Side-chain replacements in a nanobody designed against a GSKIP domain-containing protein

The target was a GSKIP domain-containing protein from Schizosaccharomyces.

Target sequence: MSNQQYQIELENAYCEFRNGLKEMSKKEDYLKVVTNEQVEATLAWENGEWVWEEQQGEGEEVELKKRFPTCESALLTMSPSFQRWFHNQLASRLSSLAQ

Starting nanobody, numbered sequentially: DVQLVESGGGLVQAGGSLRLSCAASGFDSSTLFLYWGRQAPGKGREWVSGIMVKYGSTAYASSVKGRFTISRDNAKNTLYLQMNNLKPEDTALYYCVKIEYGSGGSSSFSSFLFYWGQGTQVTVSS

This is the structural model for those sequences.
């Protein structure tokens, strides 16, 4: 992915998904998130995948690092509240379709 | 070309059970999201349950949670909805929905493609 495409993906993810989270910040090269379960993590594109890294405030080490094909797949897997929010967004769009 | 065919509806007494099926010529391993929706007479469409096929995560509307179970069979490309402890308020036309990412690969709800079937009628008598 080119740097230009990556910046577009970061912006899209921030705009589309921030309301399913307690907090979301777009940084220069990654997304910082706090889930409604109060999990703090970062999401960054690396070698064709989104990398989820959890941070615990006291430790210097990453508590959990996982790879996902899409930004939303990471959020859906790691946050039950985001999963519910995401399904509600899909259902809302289904209800708005004319045909 | 995607075609979704629902079956398993019918007339059932309150407290009873039904199992809905959705067969699709277009279901394959790349299908991302599958839903059951319903529409009661004189009301808008509402979502019932969804499953994210690749990841297996499920979600339910609060009105059906604990009574309905969504599942799928990868080998048969079939989506199921097990409905237990049915109530008259569950009376509706039930339809399955397939959701795909559109071309371009963008993380955007507006790029999703929605396909749905004609539905199967469920009528719960008191």
């Amino acid at each position: 992915m080119s740097n230009q495409q990556y910046q577009i993906e970061l912006e899209n993810a921030y705009c589309e998904f921030r309301n399913g989270l307690k907090e979301m910040s777009k940084k220069e090269d990654y997304l910082k998130v706090v889930t409604n379960e109060q999990v703090e993590a970062t999401l960054a594109w690396e070698n064709g995948e989104w990398v989820w890294e959890e941070q615990q405030g006291e430790g210097e080490e990453v508590e959990l690092k996982k790879r996902f094909p899409t930004c939303e797949s990471a959020l859906l897997t790691m946050s039950p509240s985001f999963q519910r929010w995401f399904h509600n967004q899909l259902a809302s769009r289904l209800s708005s379709l004319a045909q | 070309d995607v075609q979704l065919v629902e079956s398993g509806g019918g007339l059932v007494q309150a407290g009873g059970s039904l199992r809905l099926s959705c067969a699709a010529s277009g279901f394959d391993s790349s299908t991302l999201f599958l839903y059951w929706g319903r529409q009661a007479p004189g009301k808008g469409r509402e979502w019932v349950s969804g499953i994210m096929v690749k990841y297996g995560s499920t979600a339910y509307a609060s009105s059906v949670k604990g009574r309905f179970t969504i599942s799928r069979d990868n080998a048969k490309n079939t989506l199921y909805l097990q409905m237990n402890n049915l109530k008259p308020e569950d009376t509706a036309l039930y339809y399955c929905v397939k959701i795909e990412y559109g071309s371009g690969g963008s993380s955007s709800f507006s790029s999703f493609l929605f396909y749905w079937g004609q539905g199967t009628q469920v009528t719960v008598s008191s």

All structures and outcomes here were predicted by computer, and none was measured.

The first design, T31N, was strongly favored by the calculation and became the template. Neither threonine nor asparagine at this CDR1 position kept a steady contact with the target. The binder's Ser107 gained a backbone hydrogen bond to the target's Glu9, but the contacts did not explain so large an effect.

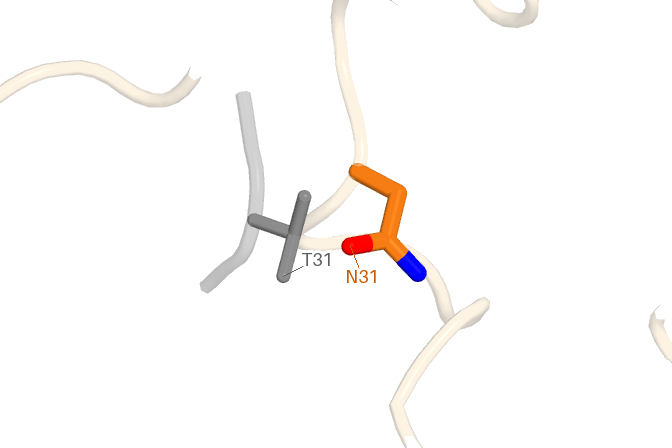
T31N, with no target residue near enough to draw; close-ups show old side chains in gray, new ones in orange and target residues in blue. Throughout, dashed lines are the polar contacts of just the one model drawn; the discussion ignores those that don't recur across predictions.

Y35N/A59S was predicted to weaken binding. The binder's Tyr35 had hydrogen-bonded to the target's His87 and rested against Leu90 and Leu94, whereas asparagine kept only Leu94. Serine at 59 met His87 as alanine had. The shorter reach at 35 was the likelier cause, although the replacements were not separated.

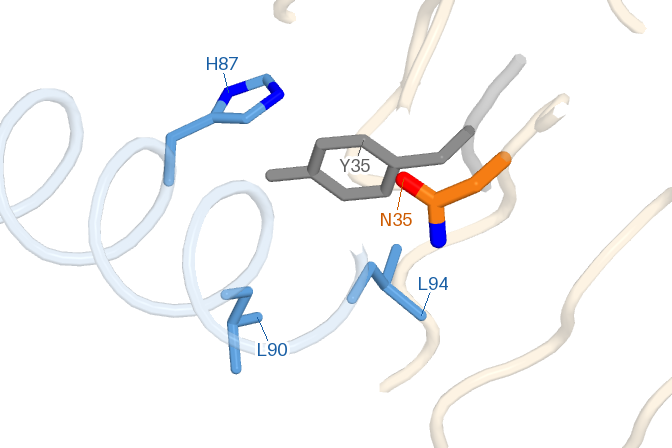
Y35N beside target His87, Leu90 and Leu94.

F33Y/F114Y left predicted binding about the same and was not adopted. The binder's Tyr33 retained the target's Phe86 and Leu90 but lost Leu76. Its Tyr114 stayed on the target's Leu94 and Leu97, adding Arg93 and a hydrogen bond to the Leu90 backbone. The extra hydroxyls were accommodated without net benefit.

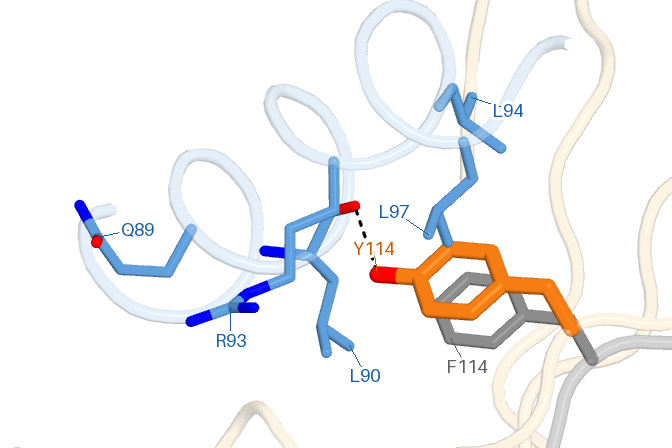
F114Y with target Leu90, Arg93, Leu94 and Leu97.

The calculation disfavored Y55V/T58I. In CDR2, Tyr55 had lain against the target's Leu76 and Thr77, while valine only grazed Phe68 and Thr77. Isoleucine at 58 gave up threonine's faint contact with the target's His87. Hydrogen bonds to His87 and Glu72 also disappeared elsewhere, suggesting a shifted fit that could not be assigned to either replacement.

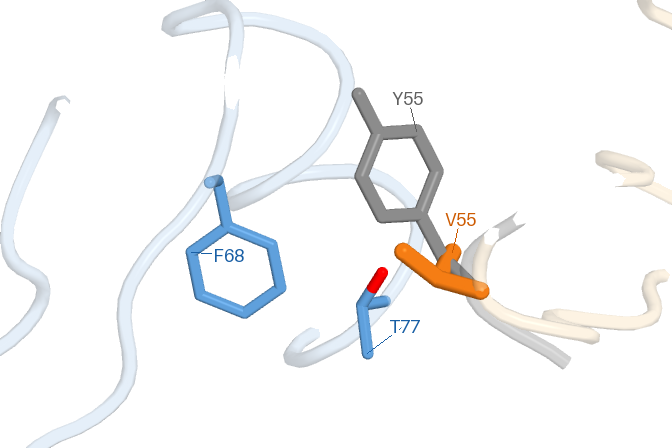
Y55V near target Phe68 and Thr77, with the old binder laid onto the new pose.

M52E/S106V was predicted to weaken binding greatly, and the design had no reliable placement on the target. The binder's Met52 had nestled among the target's Leu76, Gln83, Phe86 and His87, whereas its Ser106 had only skimmed Glu9 and Glu72. Burying a carboxylate in that partly hydrophobic site was probably costly, though the valine may have contributed.

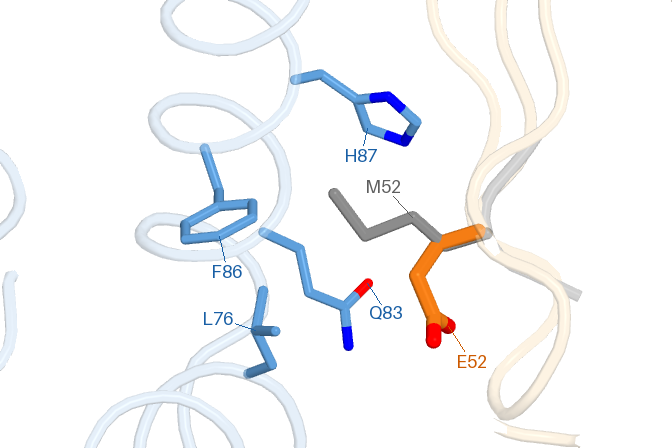
M52E among target Leu76, Gln83, Phe86 and His87, with the variant laid onto the earlier design's pose.

F33Y/Y101H was predicted to strengthen binding, and both replacements entered the template. The binder's Tyr33 covered the same target residues as phenylalanine: Leu76, Phe86 and Leu90. In CDR3, His101 preserved tyrosine's hydrogen bond to the target's Glu72 and now leaned on Thr70. Since F33Y had already appeared in a neutral pair, the compact histidine was a plausible source of the gain, but it was never tested alone.

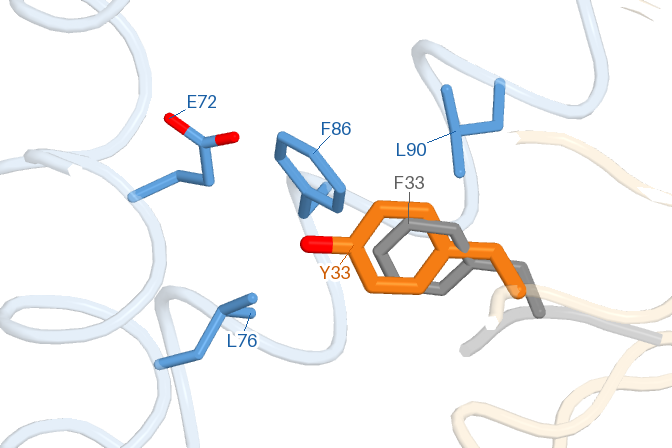
F33Y with target Glu72, Leu76, Phe86 and Leu90.

S110D made no appreciable difference to the calculation, so the template stood. Aspartate turned serine's marginal contact with the target's Arg93 into a salt bridge. Such pairs at an interface edge often barely repay the cost of shedding water, which may have been the case here.

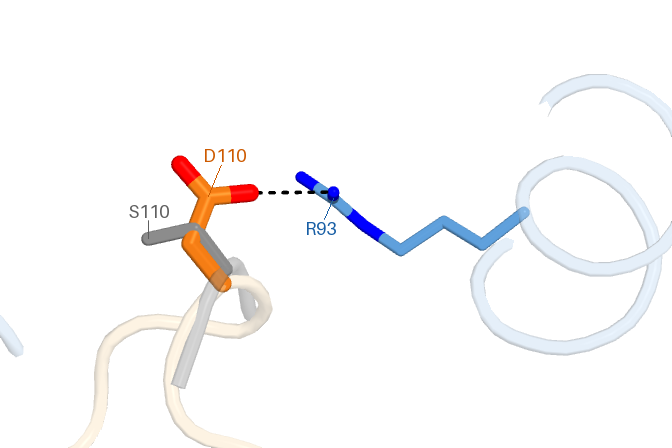
S110D next to target Arg93.

M52L/Y55V was favored by the calculation and carried forward. The binder's Leu52 kept methionine's partners on the target, Leu76, Gln83, Phe86 and His87, with a less flexible side chain. Its Val55 stayed against the target's Leu76, Thr77 and Gln83, though tyrosine's hydrogen bond to the Ser73 backbone was lost. Compact hydrophobic residues appeared to suit this patch. Y55V had fared worse alongside T58I on an earlier template, so its effect probably depended on its surroundings or was outweighed by its partner's.

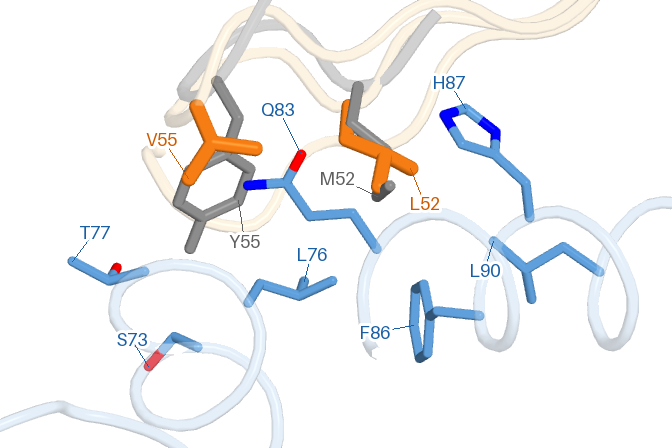
M52L/Y55V with target Ser73, Leu76, Thr77, Gln83, Phe86 and His87.

With F112L/F114I, binding was predicted to weaken sharply. The binder's Phe112 had covered the target's Phe86 and Leu90, but leucine scarcely reached Leu90. Isoleucine at 114 held the target's Leu94 and lost Arg93. Other CDR3 contacts, with the target's Asn12, Ala13 and Thr70, fell away too, suggesting that at least one ring helped seat the loop.

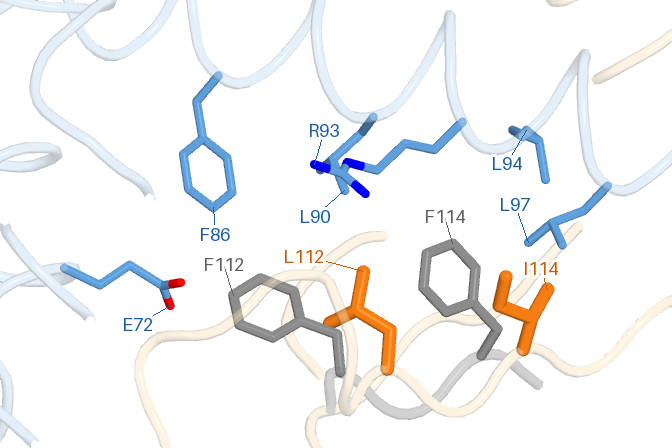
F112L/F114I facing target Phe86, Leu90, Arg93 and Leu94.

L52I was neither favored nor disfavored, and leucine was retained. Isoleucine still met the target's Leu76 and His87 but no longer Gln83 or Phe86. The position seemed to tolerate a change of shape while it remained hydrophobic.

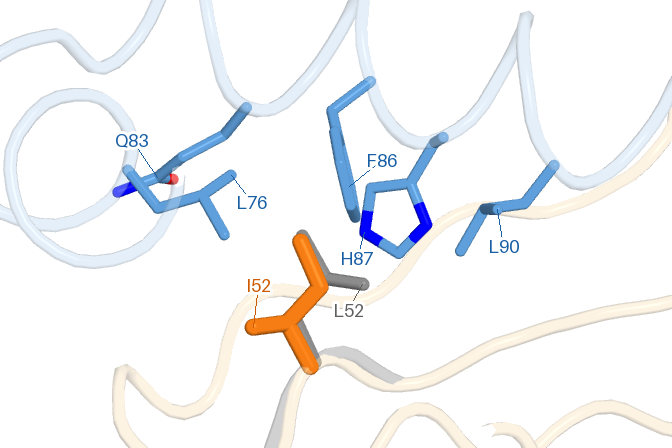
L52I among target Leu76, Gln83, Phe86 and His87.

Predicted binding was essentially unchanged by K54V/G102N, which was left out of the template. At binder position 54, lysine had brushed the target's Thr77 and valine brushed Leu76. Neither glycine nor asparagine at 102 engaged the target steadily, so there was little direct contact to gain or lose.

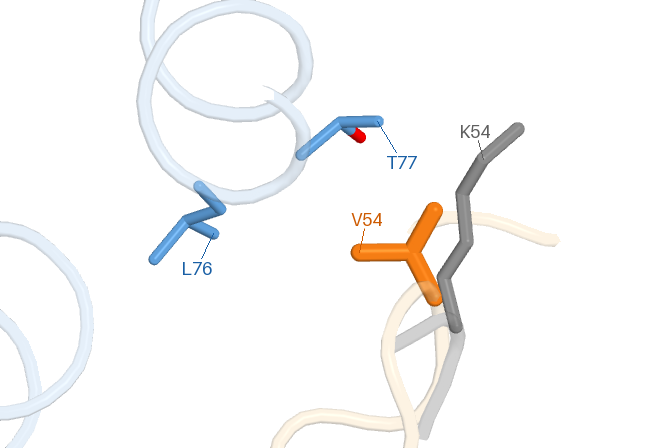
K54V near target Leu76 and Thr77.

S29E/L52I also came out level with the template in the calculation and was not kept. Binder position 29 had no lasting target contact with either side chain. Ile52 met the target's Leu76, Gln83 and His87 but again missed Phe86, consistent with its being an adequate substitute for leucine.

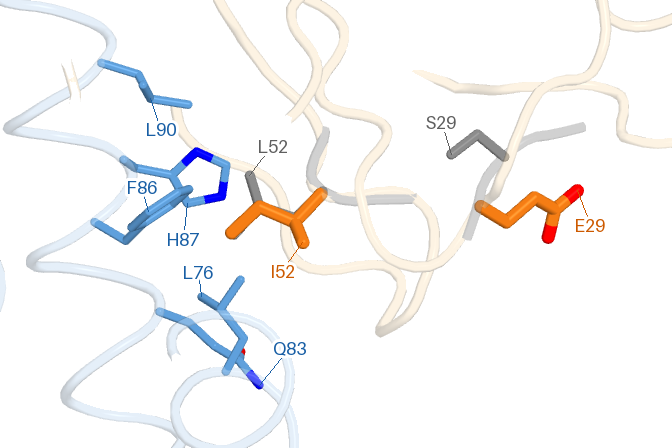
The S29E/L52I design, with target Leu76, Gln83, Phe86 and His87.

S110K/F112L had little effect on predicted binding and was set aside. Like serine in this template, lysine at 110 made no stable target contact. The binder's Leu112 again lost the target's Phe86 and only grazed Leu90, while hydrogen bonds formed elsewhere to Glu72 and the His87 backbone. This tolerance pointed to F114I, or the loss of both rings together, as the cause of the large F112L/F114I penalty.

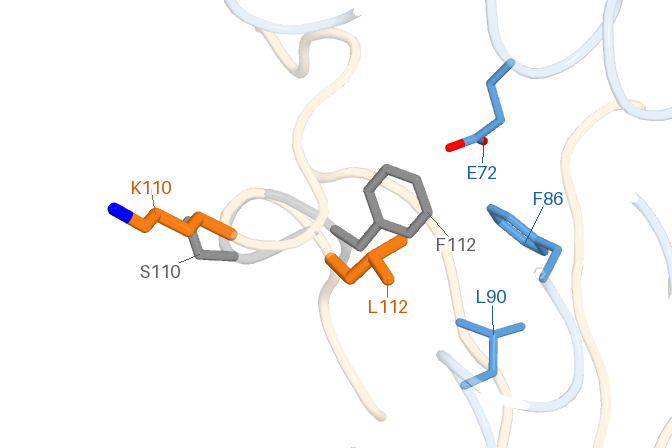
The S110K/F112L design, with target Glu72, Phe86 and Leu90.

T58Q/A59L was disfavored by the calculation. Both binder positions kept their contact with the target's His87, faint at 58 and closer at 59, and the binder's Tyr35 even regained a hydrogen bond to its backbone. The contacts thus offered no explanation, although both designs that replaced Thr58 were disfavored.

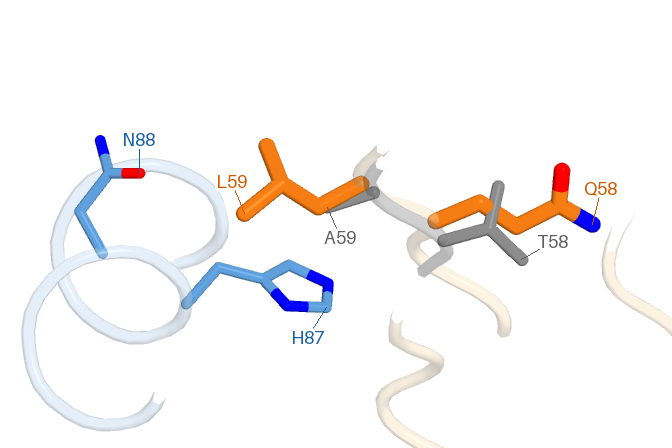
T58Q/A59L beside target His87 and Asn88.

For Y33D/S57G, the calculation predicted much weaker binding and found no dependable binding arrangement. The binder's Tyr33 had covered the target's Leu76, Phe86 and Leu90, a nonpolar surface ill suited to aspartate. Its Ser57 had hydrogen-bonded to the target's Gln83 and His87, and glycine lacks the hydroxyl. Either loss could have been responsible.

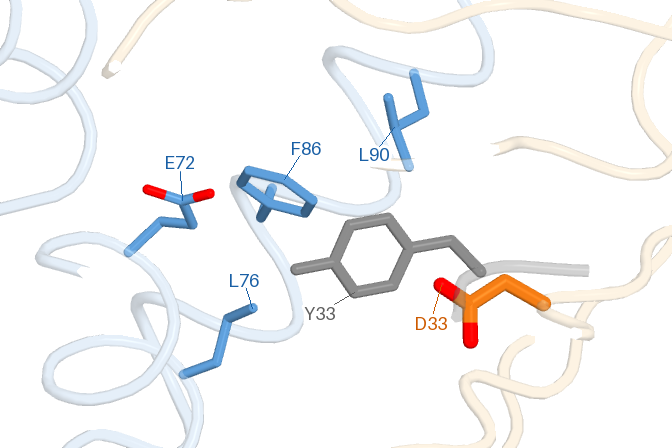
Y33D with target Glu72, Leu76, Phe86 and Leu90.

Y35F/G50T was heavily disfavored by the calculation. Without tyrosine's hydroxyl, binder position 35 lost its hydrogen bond to the target's His87, and it kept Leu94 but not Leu90. Threonine at 50 pressed on His87 where glycine had hardly touched it, and the binder's Ser57 lost its backbone hydrogen bond there. The missing hydroxyl, crowding, or both probably disturbed the fit around this histidine.

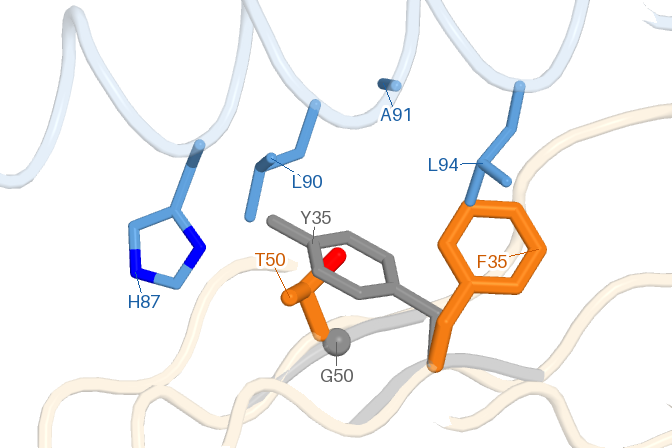
Y35F/G50T with target His87, Leu90, Ala91 and Leu94.

The best design overall carried T31N/F33Y/M52L/Y55V/Y101H. Its interface was modelled with confidence, and it was predicted to bind far more strongly than the starting nanobody.

Final sequence: DVQLVESGGGLVQAGGSLRLSCAASGFDSSNLYLYWGRQAPGKGREWVSGILVKVGSTAYASSVKGRFTISRDNAKNTLYLQMNNLKPEDTALYYCVKIEHGSGGSSSFSSFLFYWGQGTQVTVSS

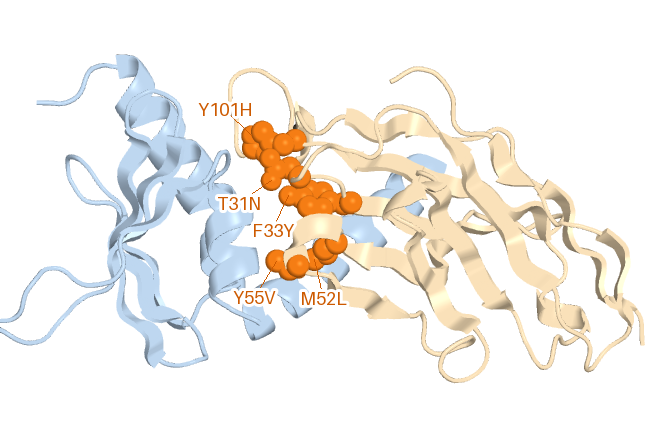
The final complex, with the target in pale blue, the binder in pale orange and side chains that differ from the start as orange spheres.

The predictions favored hydrophobic coverage of the target's Leu76 and the helical face bearing Phe86, Leu90 and Leu94. On the binder, that meant an aromatic ring at 33, leucine or isoleucine at 52, valine at 55 alongside Leu52, and a ring at 114, with Phe112 more negotiable. The binder's Phe109, never replaced, bridged the target's Phe17 and the helix around Phe86. Around the target's His87, the favored arrangement was Tyr35 and Ser57 as hydrogen-bond partners, small Gly50 and Ala59, and an unchanged Thr58. The binder's His101 suited the target's Thr70 and Glu72, and its Asn31 was strongly favored despite making no steady contact.

The changes to avoid, all inferred from paired replacements, were acidic residues at binder positions 33 or 52, loss of the hydroxyls at 35 or 57, added bulk beside the target's His87, and removal of the rings at 112 and 114 together. Replacements at peripheral binder positions 29, 54, 102 and 110 brought no predicted gain, even when one added a salt bridge.